The starting design was a helical minibinder of 92 residues, and it had no reliably predicted way of sitting on its target, a Roadblock/LAMTOR2 domain-containing protein from Nitrososphaerota. All structures and binding outcomes here came from computation, and none was measured.

Target: MADIQTPSPELQSLLEEVIRVSRGSVEVAIVSKPDGTPVAQVNASSVGAEYLGAAISAISGVVSSILEVMHIGDYRRIVVELDGKRYLFIFQYRGDVVALITKLNPNLGFVNLLLDLYFKEEETIEEL

Starting design: HEELDEKAEFLKELAEEFVAEIKELLQKIKDEEENNPNGDPNSPKMKKLAKELRELVKTALGVIIELLQEALNADEEEEEEEEEEEKKKKKQ

Here is the predicted structure of the unmutated complex.
Amino acid sequence: MADIQTPSPELQSLLEEVIRVSRGSVEVAIVSKPDGTPVAQVNASSVGAEYLGAAISAISGVVSSILEVMHIGDYRRIVVELDGKRYLFIFQYRGDVVALITKLNPNLGFVNLLLDLYFKEEETIEEL
Amino acid sequence: HEELDEKAEFLKELAEEFVAEIKELLQKIKDEEENNPNGDPNSPKMKKLAKELRELVKTALGVIIELLQEALNADEEEEEEEEEEEKKKKKQ
Repeated sequence: MADIQTPSPELQSLLEEVIRVSRGSVEVAIVSKPDGTPVAQVNASSVGAEYLGAAISAISGVVSSILEVMHIGDYRRIVVELDGKRYLFIFQYRGDVVALITKLNPNLGFVNLLLDLYFKEEETIEEL
Repeated sequence: HEELDEKAEFLKELAEEFVAEIKELLQKIKDEEENNPNGDPNSPKMKKLAKELRELVKTALGVIIELLQEALNADEEEEEEEEEEEKKKKKQ
């Protein structure tokens, strides 16, 4: 586990539940502050949670900065197809950057369903 | 561990440089639009700026994603070796 100065037990438990319910479809999960500092992670230790946090926050930052200057809003979900049809999902949750890394050739509909179930923010529900 | 920490800091600095360059290029596009309000959005200058922006973003995201993919590949090789060692222990 990476050095997380003030870990979030709520976020950690959330990631562990998503991994468990995914039955192997999600192999790695991490939550990182926008500056790249990891605050929760599952199975990210051998990759380096600091390195993974830096990478996903960098991707998020580049995309958000472009959209902000263009006045288009912000992204909801970034999906990257990696070698072997493994997928990297990046999205934002309560101001932090979340990333999930799948097994090879996952059922993307199932993964998206997990995201909708576990990372839905209450504020978005109140709008039409 | 120390090598991964240095790579993480390099990646953060690289991302900040990419963001700064992208913002500068977007500002050039905005300035061109403001300085030439009757300008053609498909003018050669605007097309050049748009092409430069596309290439810069492609480079920035491509570099970051490739670095991440390399780290993930190395991790999988390590996990496979550990699983094989555990299987050998179970057979003993």

Each mutant was built from the best design so far, called the working design. Edited residues always belong to the binder.

The first mutant, L4I+L26N+L68N, changed two leucines in helix 1 and one in helix 2, none with known contacts. It was predicted to hold the target more loosely than the starting design, and its placement stayed uncertain. Replacing two leucines with polar asparagine may have removed useful hydrophobic surface.

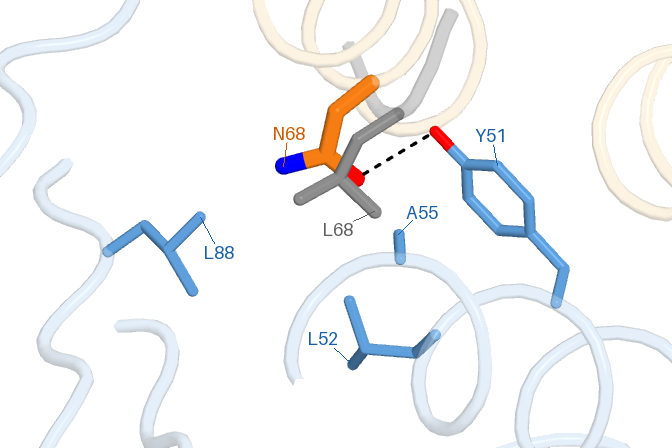
L68N near target Tyr51, Leu52, Ala55 and Leu88, with the old side chain gray, the new one orange and target residues blue. Each close-up shows one of several predicted models, with close polar atoms joined by dashes; a bond that most other predictions lack is treated as absent in the text.

K12R exchanged one positive side chain for another in helix 1, again with no contacts to go on. For predicted binding, the edit was about neutral. The binder still lacked a defined position, and Lys12 stayed.

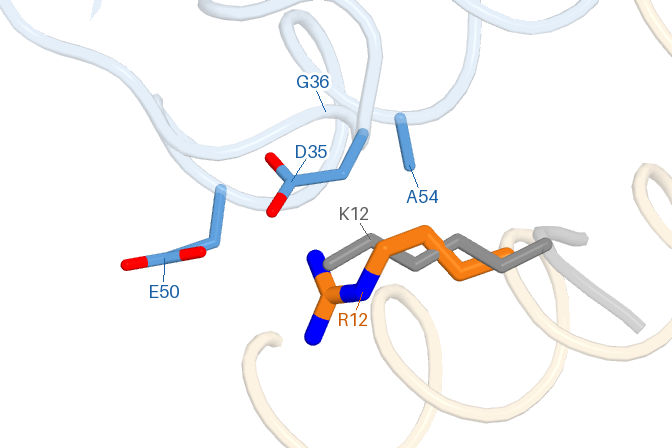
K12R with target Asp35, Gly36, Glu50 and Ala54.

K12Y+A15Y+L68M put two aromatic rings on helix 1 and a flexible methionine on helix 2, at positions with no established partners. It yielded a binder expected to grip less firmly than the working design. No dependable pose emerged to explain why.

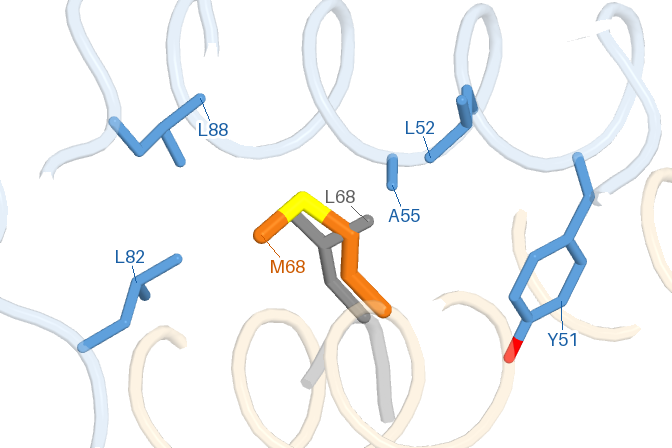
L68M with target Tyr51, Leu52, Ala55, Leu82 and Leu88.

E9R+F10Y reversed a charge and added a hydroxyl in helix 1, where contacts were likewise unknown. It left the modelled association about the same and the placement unresolved, and was set aside.

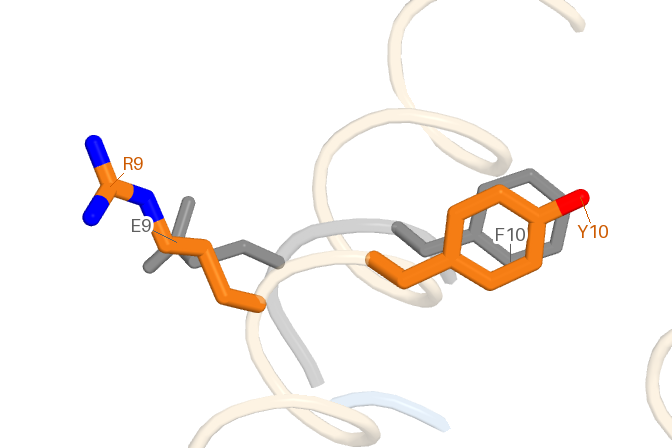
E9R+F10Y, with no target residue close enough to draw.

L68V+E79V+E84I shortened a leucine and replaced two glutamates in helix 2, none with an assigned contact. The predicted hold became tighter, and this became the working design. The binder now had a credible pose, with Val68 against target Leu52 and Leu88, while Val79 and Ile84 made no lasting contact. A compact hydrophobic residue plausibly suited those two leucines, though removing two negative charges may also have mattered.

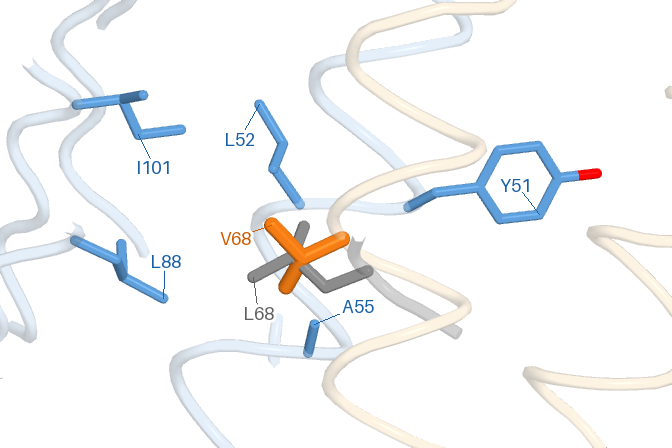
L68V with target Tyr51, Leu52, Ala55, Leu88 and Ile101.

I22T+L67F altered both helices. Ile22 had rested on target Val62, and Leu67 on target Tyr51 and Ala55. The pair was detrimental to computed binding, and the pose became unreliable again. Threonine may have been too polar beside a valine, or phenylalanine too bulky for the space leucine had filled.

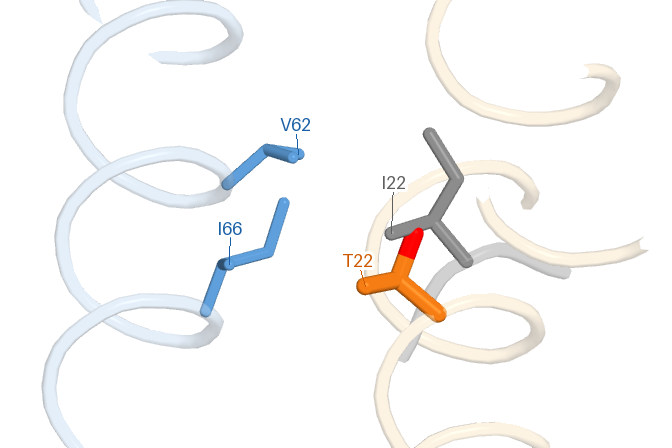
I22T with target Val62 and Ile66.

D75N+V79F lay farther along helix 2, where Asp75 had hydrogen-bonded to target Ser45 and Val79 had no steady partner. The resulting binder was predicted to grip more firmly, and both edits were kept. Asn75 hydrogen-bonded to the backbone of target Asn43 and Ser45 and leaned on Ala44, while Phe79 reached Asn43, although binder Ile65 lost its packing with target Val80. An amide can both donate and accept hydrogen bonds, and a ring reaches farther than valine, so either could have helped engage this loop.

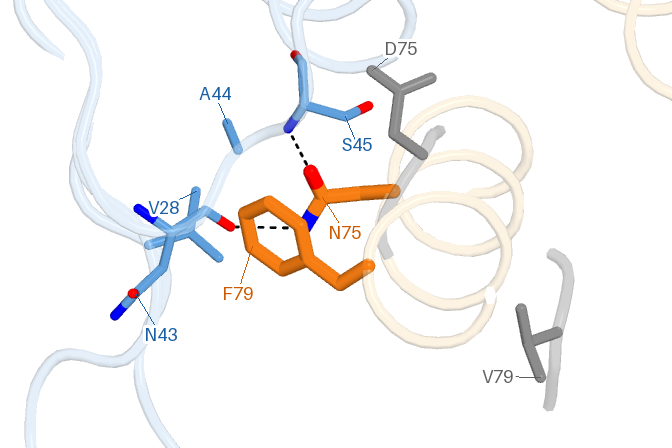
D75N+V79F with target Val28, Asn43, Ala44 and Ser45, the old binder laid onto the new pose.

L26Y+N75Q lengthened that amide on the target loop and enlarged Leu26, which had covered target Ser65, Ile66 and Val69. The modelled association weakened greatly, and no trustworthy pose remained. Tyrosine may have crowded the target helix, or glutamine may have overshot the backbone groups that asparagine reached.

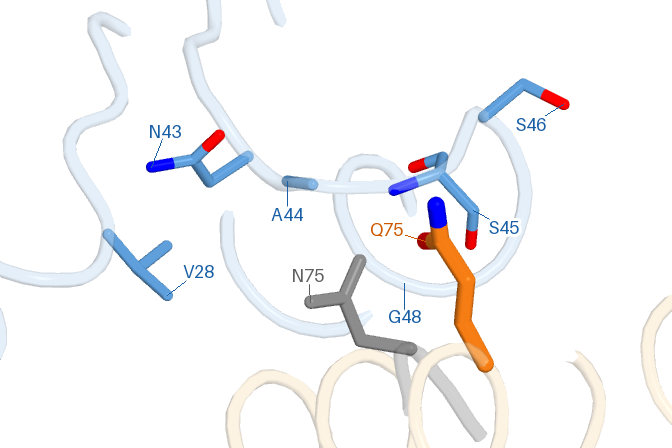
N75Q with target Val28, Asn43, Ala44, Ser45, Ser46 and Gly48, the mutant laid onto the earlier design's pose.

D5E+I29M+I65F changed three marginal contacts. Asp5 had grazed target Val47 and Tyr51, Ile29 target Val69, and Ile65 target Ile59, Val80 and Leu82. The predicted hold loosened. Phe65 settled against Ile59 and Val80, but Glu5 brushed only Val47 and Met29 had no steady contact. Closer packing at one position evidently did not ensure a better design, and the contacts did not single out a cause.

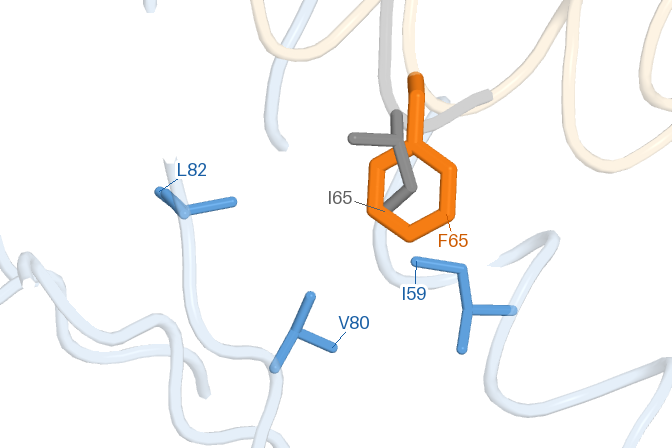
I65F with target Ile59, Val80 and Leu82.

D31T removed a charge from a helix 1 position with no regular target contact. It was roughly neutral for predicted binding and was not kept. Thr31 also stayed clear of the target, which probably explained the indifference.

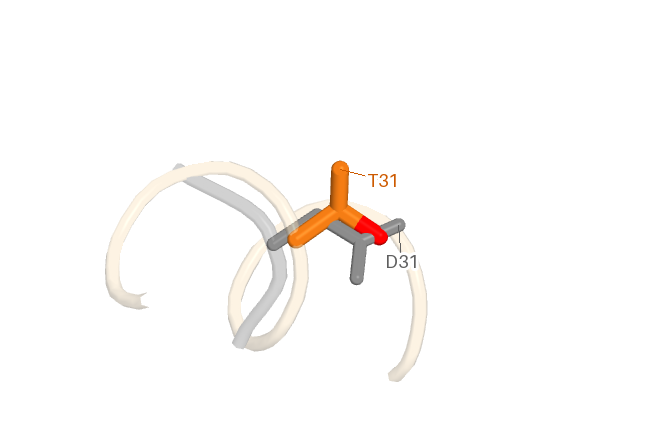
D31T, with no target residue close enough to draw.

E9D+E33D+L72G shortened three side chains. Glu9 had hydrogen-bonded to target Tyr51, Glu33 had skimmed target Val69 and His71, and Leu72 had lain against target Ile101. This binder was expected to grip far less firmly, and it could not be placed with confidence. Glycine removes a hydrophobic contact and tends to destabilize helices, making it a likely contributor, but Asp9 may also have fallen short of Tyr51.

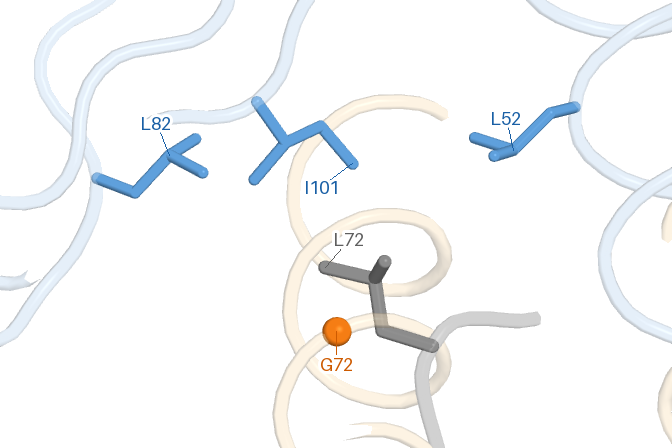
L72G with target Leu52, Leu82 and Ile101.

K12R was then tried in the docked working design, where Lys12 lay across target Tyr51 and Ala54. It did not appreciably alter the computed association, and lysine was retained. Arg12 touched the same two residues, presumably because both side chains offer a long hydrocarbon stem.

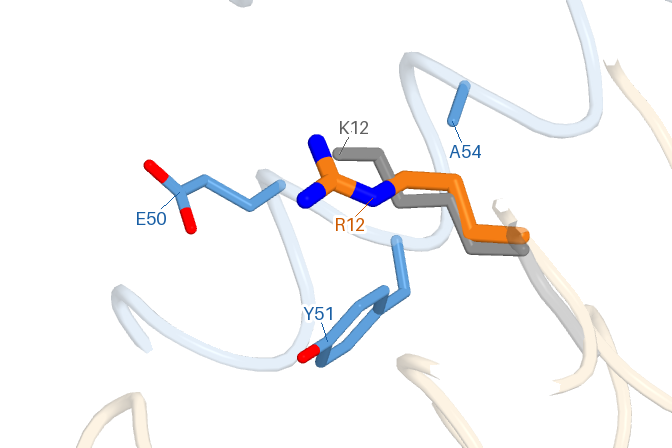
K12R with target Glu50, Tyr51 and Ala54.

V68I added one carbon to a valine that sat against target Leu88. It left the predicted hold looser. Ile68 met target Leu52 and Ala55 instead, and the binder shifted. Binder Lys7, Leu11 and Leu61 gained contacts, but Leu67 left target Ala55, Ala71 left target Leu52, and Asn75 lost its hydrogen bond to target Asn43. Since this edit came alone, it suggested that even a little extra bulk here could displace helix 2.

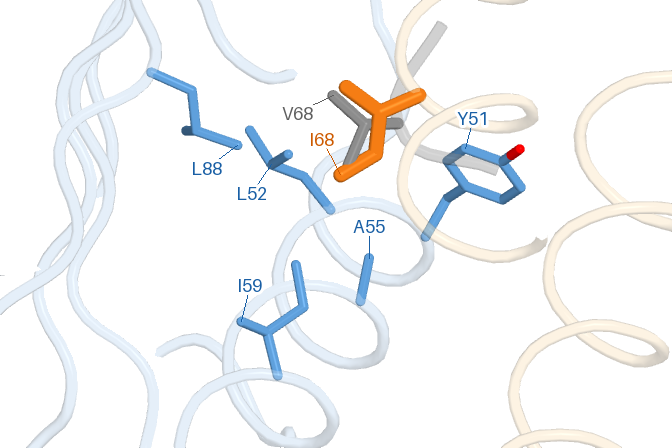
V68I with target Tyr51, Leu52, Ala55, Ile59 and Leu88.

L4Q+K23H replaced two helix 1 residues that had no persistent target contact. The pair was beneficial for modelled binding and was carried forward. Gln4 remained off the interface, His23 lightly touched target Gly61 and Ser65, and binder Ile65 regained target Val80. A subtle improvement in seating was possible, but these small changes did not fully explain the gain.

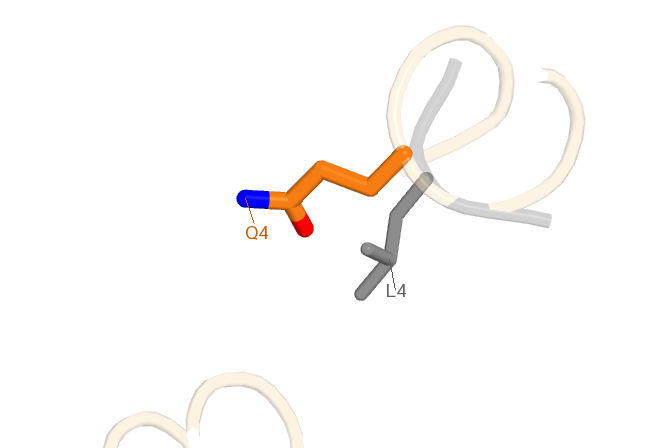
L4Q, with no target residue close enough to draw.

I22T+L26F+I65V changed three hydrophobic contacts: Ile22 with target Val62, Leu26 with target Ser65, Ile66 and Val69, and Ile65 with target Val80. The predicted grip was much less firm, and the pose was no longer dependable. Threonine at 22 and a ring at 26 had each appeared in a weaker mutant before, which cast suspicion on both without isolating either.

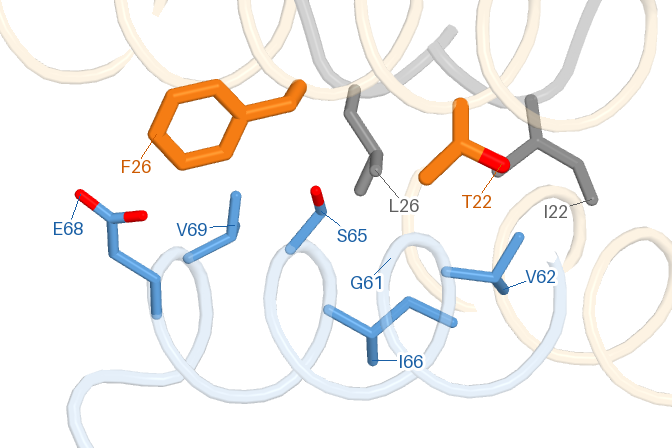
I22T+L26F with target Gly61, Val62, Ser65, Ile66, Glu68 and Val69.

K12R+L26G swapped the lysine lying on target Tyr51 and Ala54 and removed the leucine side chain covering target Ser65, Ile66 and Val69. The computed association weakened sharply. Arg12 kept Ala54 and formed a salt bridge with target Glu50, but Gly26 only grazed Val69. The binder moved, bringing its Lys7 and Leu11 onto the target while Glu9, Ile22 and Ile29 lost contacts. Because K12R alone had been neutral, losing the leucine was the probable cause.

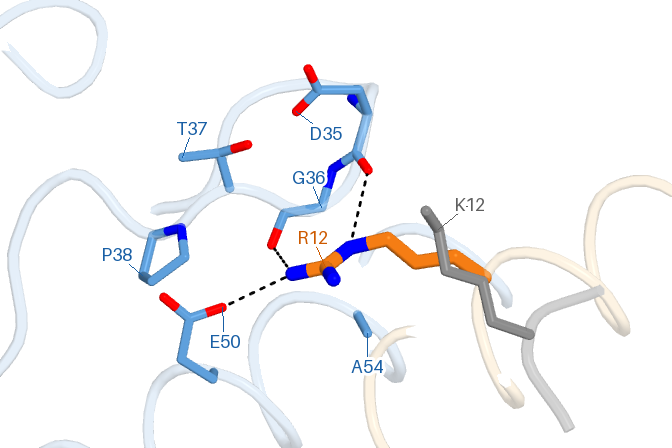
K12R with target Asp35, Gly36, Thr37, Pro38, Glu50 and Ala54, the old binder laid onto the new pose.

E78Y replaced a helix 2 glutamate that had only just reached target Ser45. It tightened the predicted hold and joined the working design. Tyr78 lay against Ser45, so its broad ring probably covered the loop better than a flexible carboxylate had. The gain came even though binder Glu9 now sat near the like charge of target Glu50.

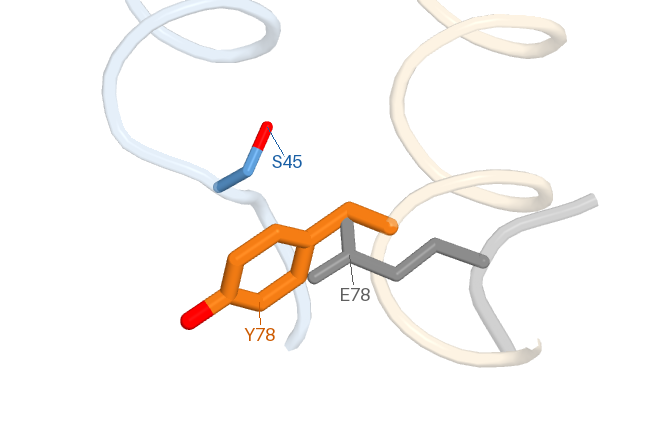
E78Y with target Ser45.

E9R+F18Y+V68L changed that Glu9, which also hydrogen-bonded to target Tyr51, along with Phe18, which had no steady contact, and Val68, which rested on target Leu88. The combination was strongly detrimental to predicted binding. Neither Arg9 nor Tyr18 engaged the target, and Leu68 met Leu52 instead of Leu88. The pose shifted, giving binder Lys7, Ala8 and Leu11 new contacts, while Lys12 lost Tyr51 and its salt bridge to Glu50, and Val19 left target Val62. The displacement recalled V68I and again suggested crowding at 68, though the lost Glu9 hydrogen bond could have contributed.

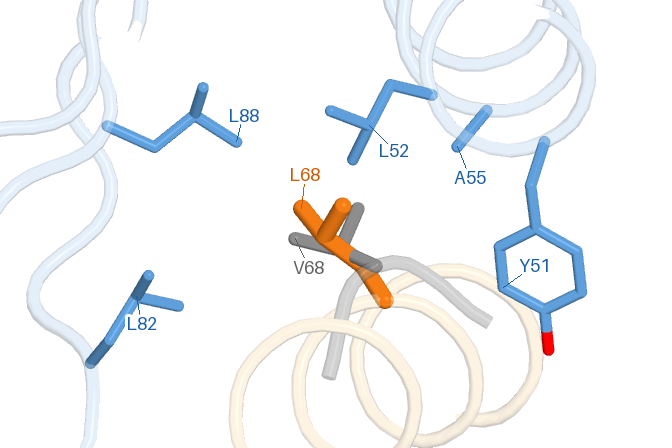
V68L with target Tyr51, Leu52, Ala55, Leu82 and Leu88.

D5S+I64M+N75I changed Asp5, at the fringe of target Tyr51, Ile64, which lay on target Ala55, Ala58 and Ile59, and Asn75, which hydrogen-bonded to the target loop at Asn43 and Ser45 and touched Ala44. It yielded a binder expected to grip more firmly and became the working design. Ser5 still grazed Tyr51, Met64 kept Ala58 and Ile59, and Ile75 gave up the hydrogen bonds to nestle against Ala44 and Gly48. Elsewhere, binder His23 hydrogen-bonded to target Ser65, Leu61 reached target Ile59, and Val19 moved from target Val62 to Ala58, while the Glu33 bond to target His71 and the Phe79 contact with Ala44 disappeared. Hydrophobic packing may have served the loop as well as hydrogen bonding, but no single edit could be credited.

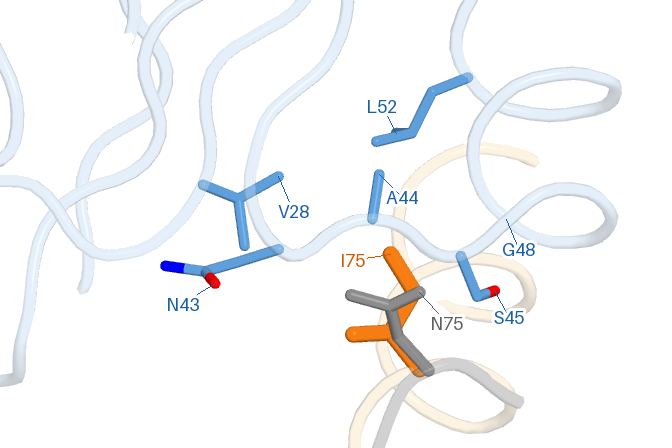
N75I with target Val28, Asn43, Ala44, Ser45, Gly48 and Leu52.

That mutant was the best design overall. It carried L4Q+D5S+K23H+I64M+L68V+D75I+E78Y+E79F+E84I relative to the start, with far stronger predicted binding and a confidently modelled interface.

Final design: HEEQSEKAEFLKELAEEFVAEIHELLQKIKDEEENNPNGDPNSPKMKKLAKELRELVKTALGVMIELVQEALNAIEEYFEEEEIEEKKKKKQ

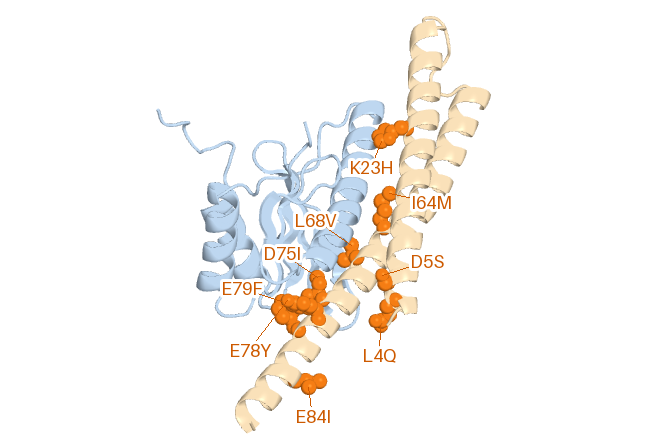
The final complex, with the target pale blue, the binder pale orange and side chains that differ from the start as orange spheres.

The predictions favored a mostly hydrophobic binder face with closely fitted side chains. On binder helix 1, Val19, Ile22 and Leu26 followed the target helix from Ala58 through Val62 to Val69. On helix 2, Leu61, Met64, Leu67 and Ala71 covered target Tyr51, Leu52, Ala55, Ala58 and Ile59, Val57 met target Ile66, and Ile65, Val68 and Leu72 reached the strand residues Val80, Leu88 and Ile101. The clearest preferences were for compact valine at binder position 68 and tyrosine over glutamate at 78. Beside Tyr78, Ile75 and Phe79 completed a hydrophobic and aromatic cover for the target's Asn43 to Ser45 loop.

Polar contacts in the favored design included binder Glu9 with target Tyr51, His23 with target Ser65, and a long positive side chain at 12 near target Glu50, where lysine and arginine performed alike. The predictions argued against enlarging Val68 and, less directly because those edits came in combinations, against threonine at 22, rings or asparagine at 26, and glycine at 26 or 72. A new salt bridge or an extra contact did not make up for disturbing the hydrophobic fit.